Scientist: The target is an FeS cluster biogenesis domain-containing protein from Bacillota, possibly just one domain of it.

Its sequence is: MIKLEISKEARDYILNNIDAITVESISMASCCGYSNEPVVFEYKPSAPEHYEEVIAGGIKVYVFKEGAVVAPGGARICLADNNSPFKWLNIEGLRYKDYFGGIPESD

The starting binder, a nanobody numbered sequentially along its chain, is: EVQLLESGGGEVQPGGSLRLSCAASGFTYDVPPMSWYRQAPGKQREWVSTIAYKGSAEYAESVKGRFTISRDNAKNTLYLQMSSLRAEDTAVYYCARKALTITPGRYTRYVVWGQGTLVTVKP

Backbone model:
Amino acid sequence: MIKLEISKEARDYILNNIDAITVESISMASCCGYSNEPVVFEYKPSAPEHYEEVIAGGIKVYVFKEGAVVAPGGARICLADNNSPFKWLNIEGLRYKDYFGGIPESD
Amino acid sequence: EVQLLESGGGEVQPGGSLRLSCAASGFTYDVPPMSWYRQAPGKQREWVSTIAYKGSAEYAESVKGRFTISRDNAKNTLYLQMSSLRAEDTAVYYCARKALTITPGRYTRYVVWGQGTLVTVKP
């Protein structure tokens, strides 16, 4: 079970808009291949069997489970603080195994 | 790609009413809040109103009680009903929302703005 917290600001934002969110593993270009980044989306997944369901702050969070590595202190979802009037959800304390030259990172 | 198209602007007398529409098209993974902004000549763009997917709405103090934001989620359309219009409401009105796209090897967070619709309140 993934240890997950949600900041007060993020919780208020999510509940005002939707009652479930999803963390996906998104491939990003890197110097040696692709790295996998956790990205938070404001939807429910259509194929929930690939996700661990976690309740945090009364919110159901679907966390993509393949390759997930959680920090010892757990993961935390926050509301991004930039100068934009539009807010984004970020997650810390979670990473996904990367590929180096097409070879998955060892455990 | 998400695109936004405003309509419904025009000329109106003080105290009059207008209804603005914003049609959203294109695919998006998210169902984020949608907003109206306005920009008067020579001024910075300012926030007018925001509505969440579930219908909770917020308003700038200058328009509260006179403007009503709504959305039709089935039609992907945002509305702004403006009443008791004043000369200071003259501006180009923009709808806006955040968007997220995923292509192989990257994701992009951005803000989508419409082209704007002009509202003129005659003195």

Where is the site?

Colleague: It spans the target's helix around Y13 and N17, strands bearing M28, F41 and W88, and loops carrying E42 and F86. Every structure and effect on binding here comes from computation, not experiment.

Scientist: Where does the mutant A52→H + K98→N stand relative to its parent, the starting design?

Colleague: Far behind in predicted binding. In the parent, A52 of CDR2 rests against target N16. K98 of CDR3 forms a salt bridge with target E42, hydrogen-bonds to Y13 and the K87 backbone, and lies against F86 and W88. Asparagine lacks that reach and charge, but the mutant has no reliable model, and either change could contribute.

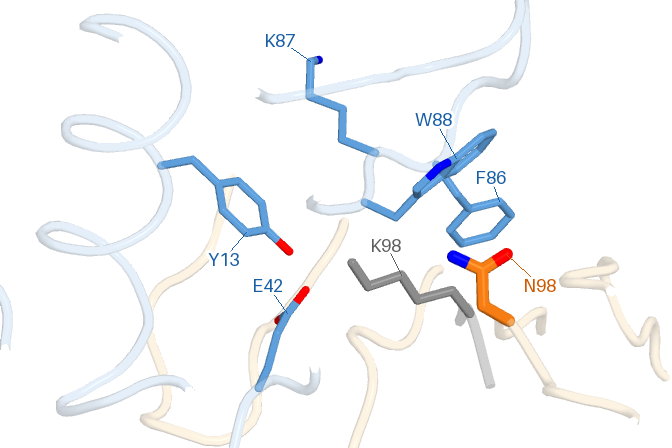
K98→N is shown with the old side chain gray, the new one orange, and target Y13, E42, F86, K87 and W88 blue. Each close-up shows one of several predicted models, with close polar atoms joined by dashes; a bond that most other predictions lack is treated as absent in the text.

Scientist: What would you anticipate from K98→E alone?

Colleague: A decline in predicted binding. Its placement is uncertain, but a negative charge would presumably repel target E42, lysine's former partner.

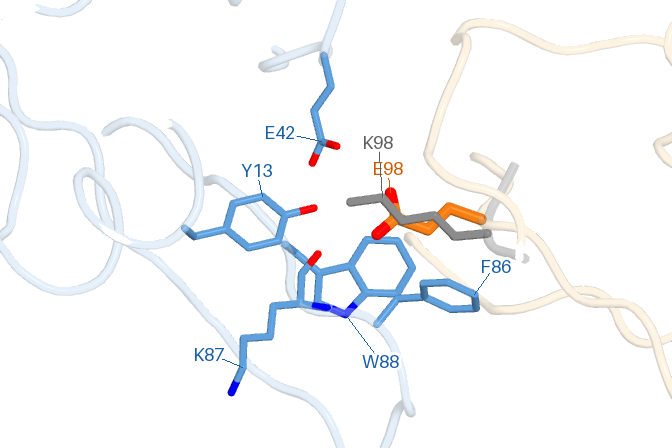
K98→E is shown with target Y13, E42, F86, K87 and W88.

Scientist: Does R109→A reduce the binder's hold?

Colleague: Yes, the modelled hold weakens. This CDR3 arginine lies against target W88 and hydrogen-bonds to N90 and the L89 backbone. Alanine's methyl group cannot supply those bonds, a likely explanation, though the mutant's pose is unsettled.

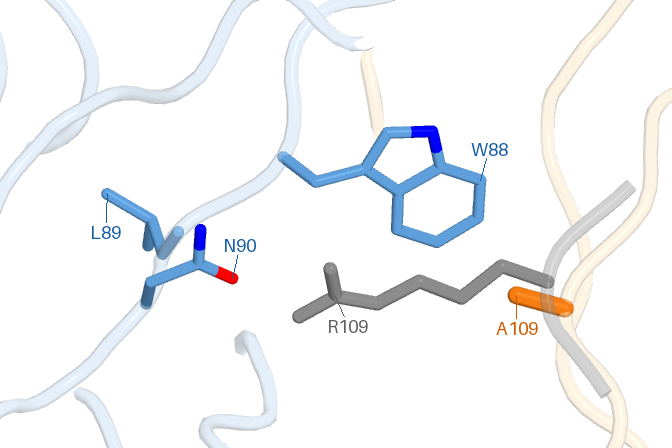
R109→A appears beside target W88, L89 and N90.

Scientist: Describe the effect on affinity of A52→M + Y107→N.

Colleague: Predicted affinity falls. Y107 in CDR3 covers the target's hydrophobic I26, M28 and V39, which probably suit a small polar asparagine poorly. Methionine might also crowd target N16. Without a dependable structure, both remain guesses.

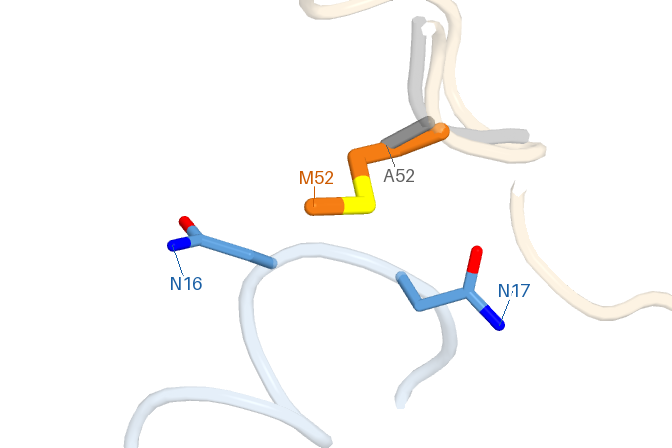
A52→M appears beside target N16 and N17.

Scientist: Does Y29→W + K98→F improve complementarity?

Colleague: No, computed binding worsens greatly, with no trustworthy pose. Y29 in CDR1 normally meets target Y43. Phenylalanine cannot reproduce K98's polar bonds, though the larger ring at binder position 29 may share the blame.

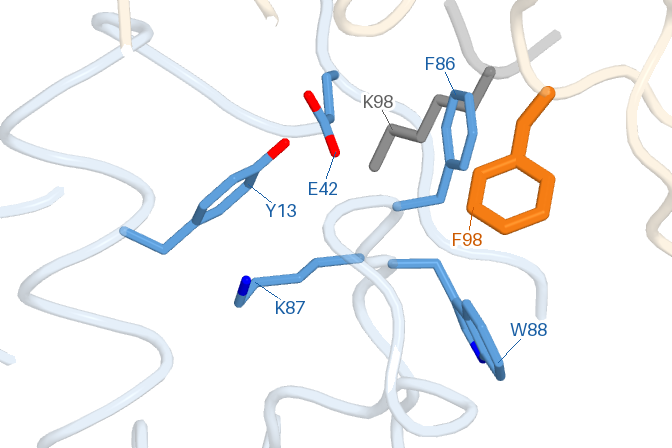
K98→F is shown with target Y13, E42, F86, K87 and W88.

Scientist: Where does D30→Y + A52→L stand against the parent?

Colleague: Behind it, as predicted from a model whose geometry is uncertain. D30 in CDR1 touches target E42, and binder A52 touches target N16. Both replacements add bulk, so crowding is plausible.

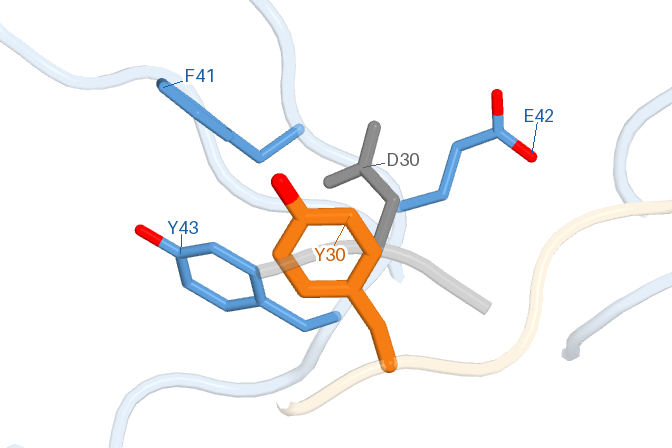
D30→Y is overlaid on the parent's pose near target F41, E42 and Y43.

Scientist: What would you expect from R106→T?

Colleague: An improvement in predicted binding, so this becomes the parent. The CDR3 arginine only grazes target S27 and M28, and threonine just brushes M28. However, neighboring Y107 gains packing and a hydrogen bond with target E37. The shorter, branched threonine may help indirectly by shaping the loop.

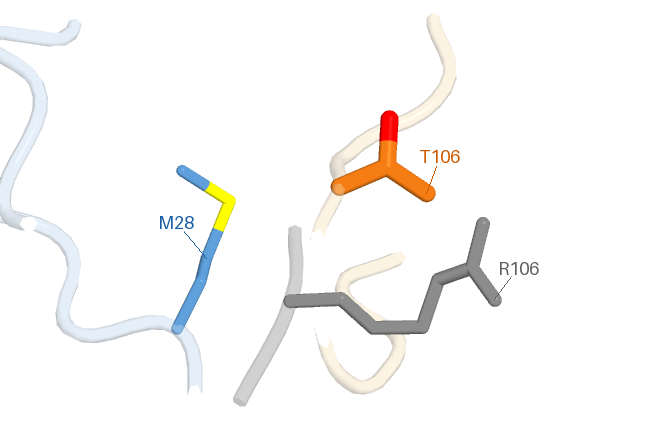
R106→T appears near target M28, with the old binder overlaid on the new pose.

Scientist: Does S35→W + R109→M loosen the hold?

Colleague: Yes, the predicted hold is much weaker, and the binder cannot be placed reliably. Tryptophan may overfill the space where S35 of CDR1 meets target F86, while methionine lacks arginine's hydrogen-bond donors for target L89 and N90.

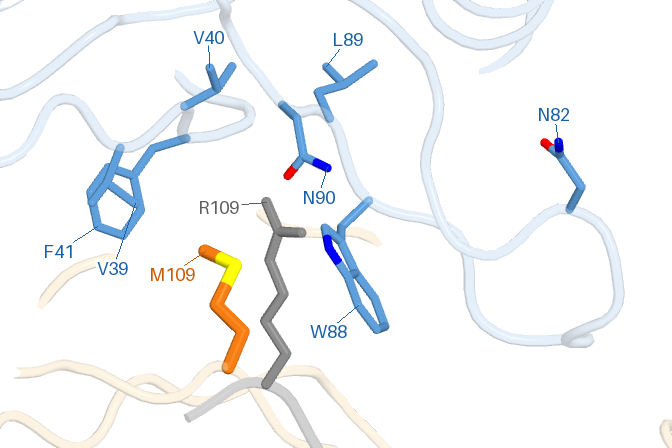
R109→M is shown with target residues including F41, W88, L89 and N90.

Scientist: How does affinity respond to E58→D + L100→Y?

Colleague: Predicted affinity rises, and both changes join the parent. Position 58 in CDR2 makes no lasting contact either way. In CDR3, tyrosine keeps leucine's contact with target F41, perhaps benefiting from ring-against-ring packing. Binder G105 gains a backbone hydrogen bond to target S27, Y107 trades target E37 for F41, and I102 leaves target I26. Neither change can be credited alone.

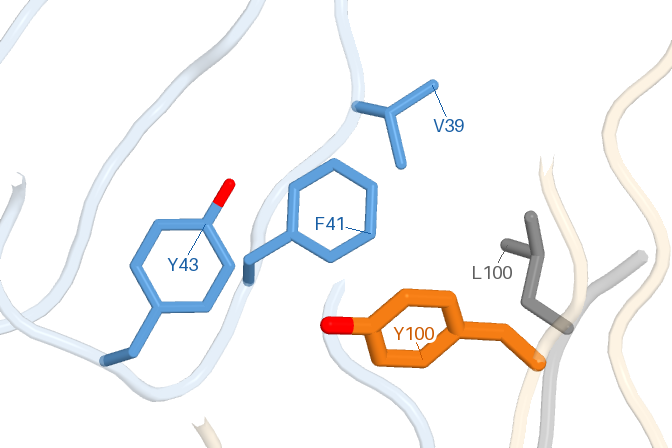
L100→Y appears beside target V39, F41 and Y43.

Scientist: Does P33→L + A52→V give a better fit?

Colleague: No, modelled binding is far worse. P33 in CDR1 sits against Y13 and N17 of the target helix, and A52 against its N16. Larger side chains may not fit there, and losing proline may loosen the loop, but no convincing pose emerges.

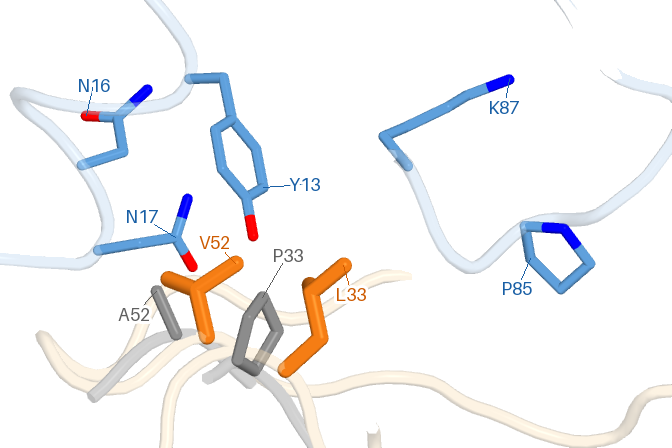
P33→L + A52→V is shown with target Y13, N16, N17, P85 and K87.

Scientist: How does Y53→R + V111→P compare with the parent?

Colleague: It is predicted to fall far behind. Y53 in CDR2 has packing and a backbone hydrogen bond with target N17, whereas arginine merely skims that region. Proline in CDR3 keeps valine's contact with target F86 but could distort the backbone. Binder V31 also loses target I18, and framework Y37 loses target F86.

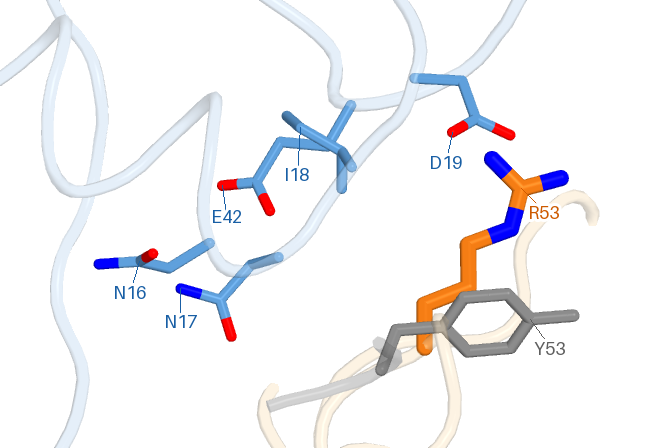
Y53→R appears with target N16, N17, I18, D19 and E42.

Scientist: What outcome would you anticipate for Y107→R?

Colleague: A decline in computed binding. Tyrosine covers target M28, V39 and F41, while arginine finds no stable contact, probably because its charge suits that hydrophobic patch poorly. Binder Y37 and W113 gain interactions with target P85, but Y37 loses target F86, and binder K54 loses its packing against target N17 and I18.

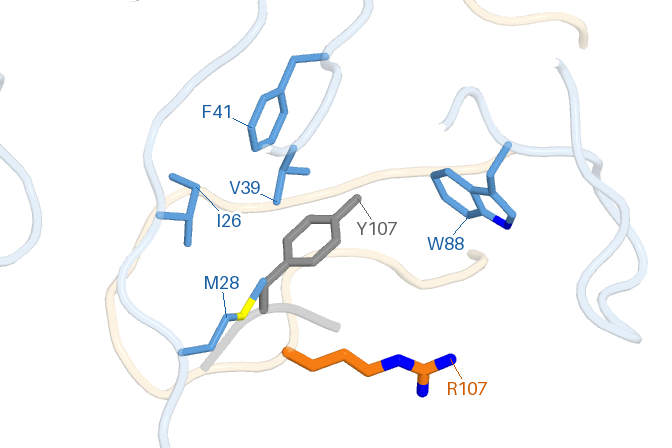
Y107→R is shown with target I26, M28, V39, F41 and W88.

Scientist: Does P32→G + V111→D weaken the hold?

Colleague: No, the predicted hold becomes firmer, making this the parent. Aspartate keeps valine's contact with target F86, adds P85 and hydrogen-bonds to S84. Position 32 in CDR1 hardly reaches target N17 before or after. Binder Y100 gains target W88, while D30, P33 and Y37 lose target E42, N17 and F86, respectively. Pairing a carboxylate with serine plausibly helps, but glycine's flexibility may contribute too.

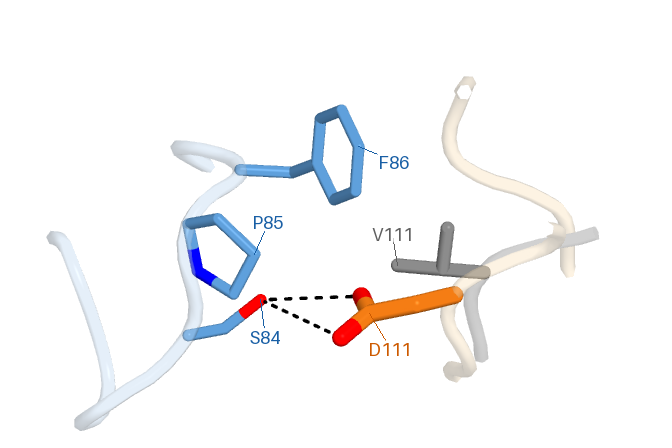
V111→D appears beside target S84, P85 and F86.

Scientist: Describe what K54→M does to affinity.

Colleague: Predicted affinity falls. In the current parent, this CDR2 lysine forms a salt bridge with target D19, hydrogen-bonds to the L15 and N16 backbones, and lies along N16, N17 and I18. Methionine retains only N17, and binder A52 loses target N16. Similar length apparently cannot replace the charged tip.

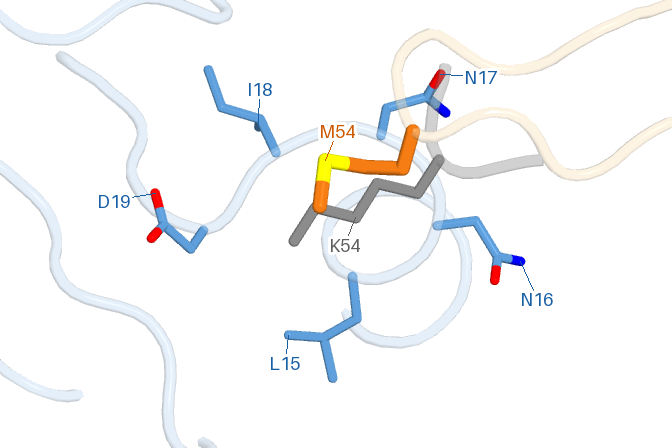
K54→M is shown with target L15, N16, N17, I18 and D19.

Scientist: Does K54→S improve complementarity?

Colleague: No, computed binding worsens. Serine keeps none of lysine's contacts consistently, presumably because it is short and has no charge to offer target D19.

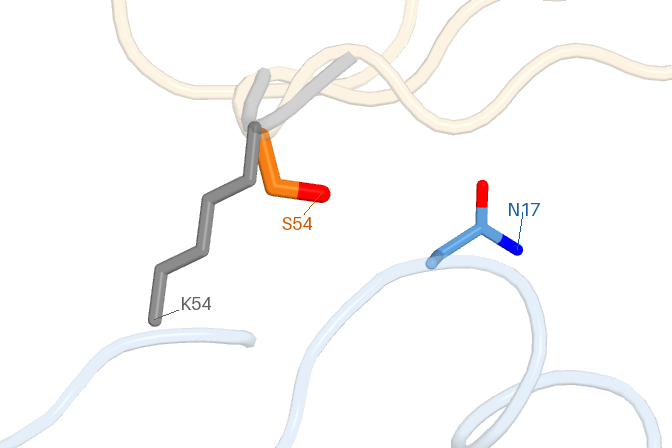
K54→S appears near target N17, with the old binder overlaid on the new pose.

Scientist: Where does Y53→K + S56→D stand?

Colleague: About level in predicted binding, so the parent stays. Lysine preserves tyrosine's packing and backbone hydrogen bond with target N17, suggesting the ring is dispensable. Position 56 in CDR2 only brushes target N16 either way. Binder V31 and D111 lose target I18 and F86, respectively, at little apparent net cost.

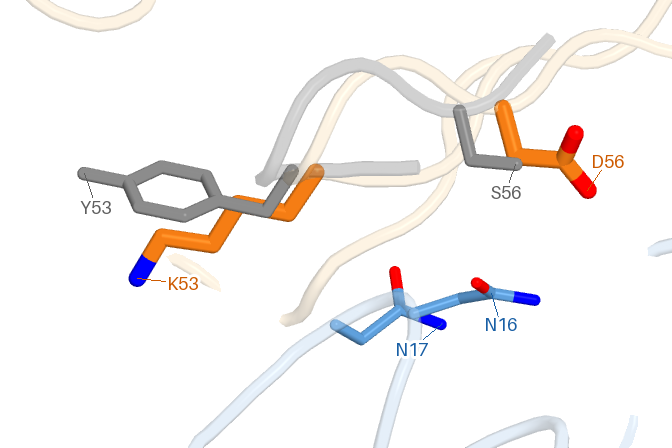
Y53→K + S56→D is shown beside target N16 and N17.

Scientist: What would you expect from R97→W + Y110→V?

Colleague: A steep decline in predicted binding, with no well-defined pose. These CDR3 residues only graze target F86 and W88, respectively, so direct contacts don't explain it. They might support the loop's shape.

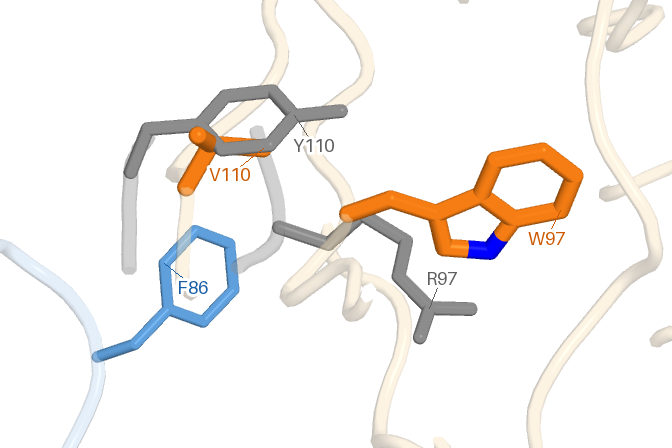
R97→W + Y110→V appears with target F86.

Scientist: Does A99→S reduce the hold?

Colleague: No, the modelled hold is essentially unaffected, and the parent is kept. Either small residue makes only glancing contact with target W88 from CDR3, although binder D111 loses target F86.

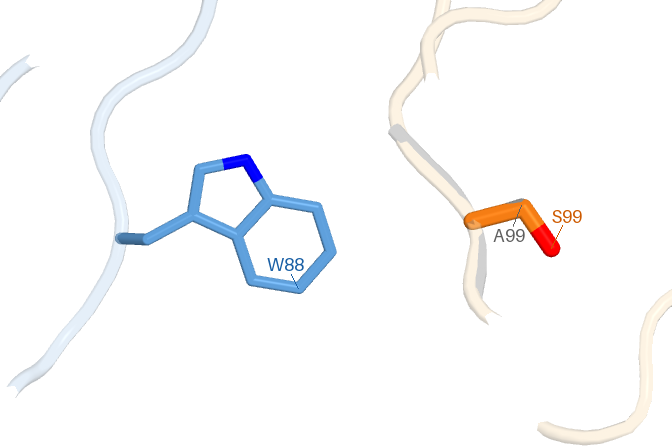
A99→S appears beside target W88.

Scientist: Which design is best overall?

Colleague: The one carrying P32→G + E58→D + L100→Y + R106→T + V111→D. It is predicted to bind far better than the start, with a confidently modelled interface.

Its sequence is: EVQLLESGGGEVQPGGSLRLSCAASGFTYDVGPMSWYRQAPGKQREWVSTIAYKGSADYAESVKGRFTISRDNAKNTLYLQMSSLRAEDTAVYYCARKAYTITPGTYTRYDVWGQGTLVTVKP

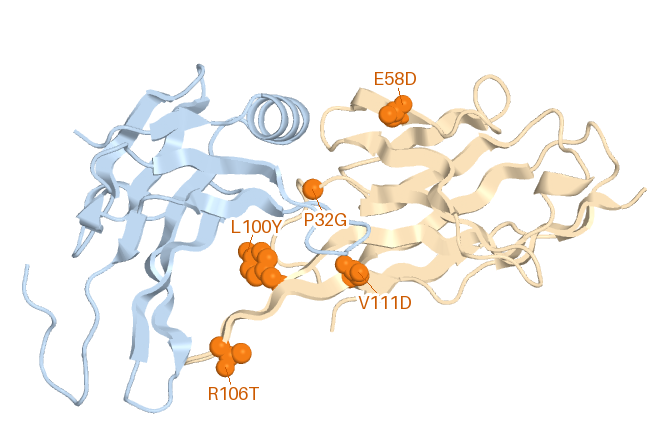
The final complex has the target pale blue, the binder pale orange, and side chains that differ from the start as orange spheres.

Scientist: What does this target want from a binder?

Colleague: The predictions favor long, positive side chains at binder positions 54, 98 and 109: lysines facing target D19 and E42, and arginine bonding to target L89 and N90. They also favor tyrosine at 107 over the target's hydrophobic M28, V39 and F41, with threonine rather than arginine at 106. Single changes support each of these.

Paired changes suggest, less firmly, an aromatic residue at binder position 100 against target F41 and W88, and aspartate at 111 near target S84. They also argue for keeping binder P33, S35 and A52 compact, preserving position 53's backbone bond to target N17, and leaving R97 and Y110 alone despite their slight contact. Above all, the predictions disfavor stripping the charged anchors of their polar tips or putting a charge on the hydrophobic patch.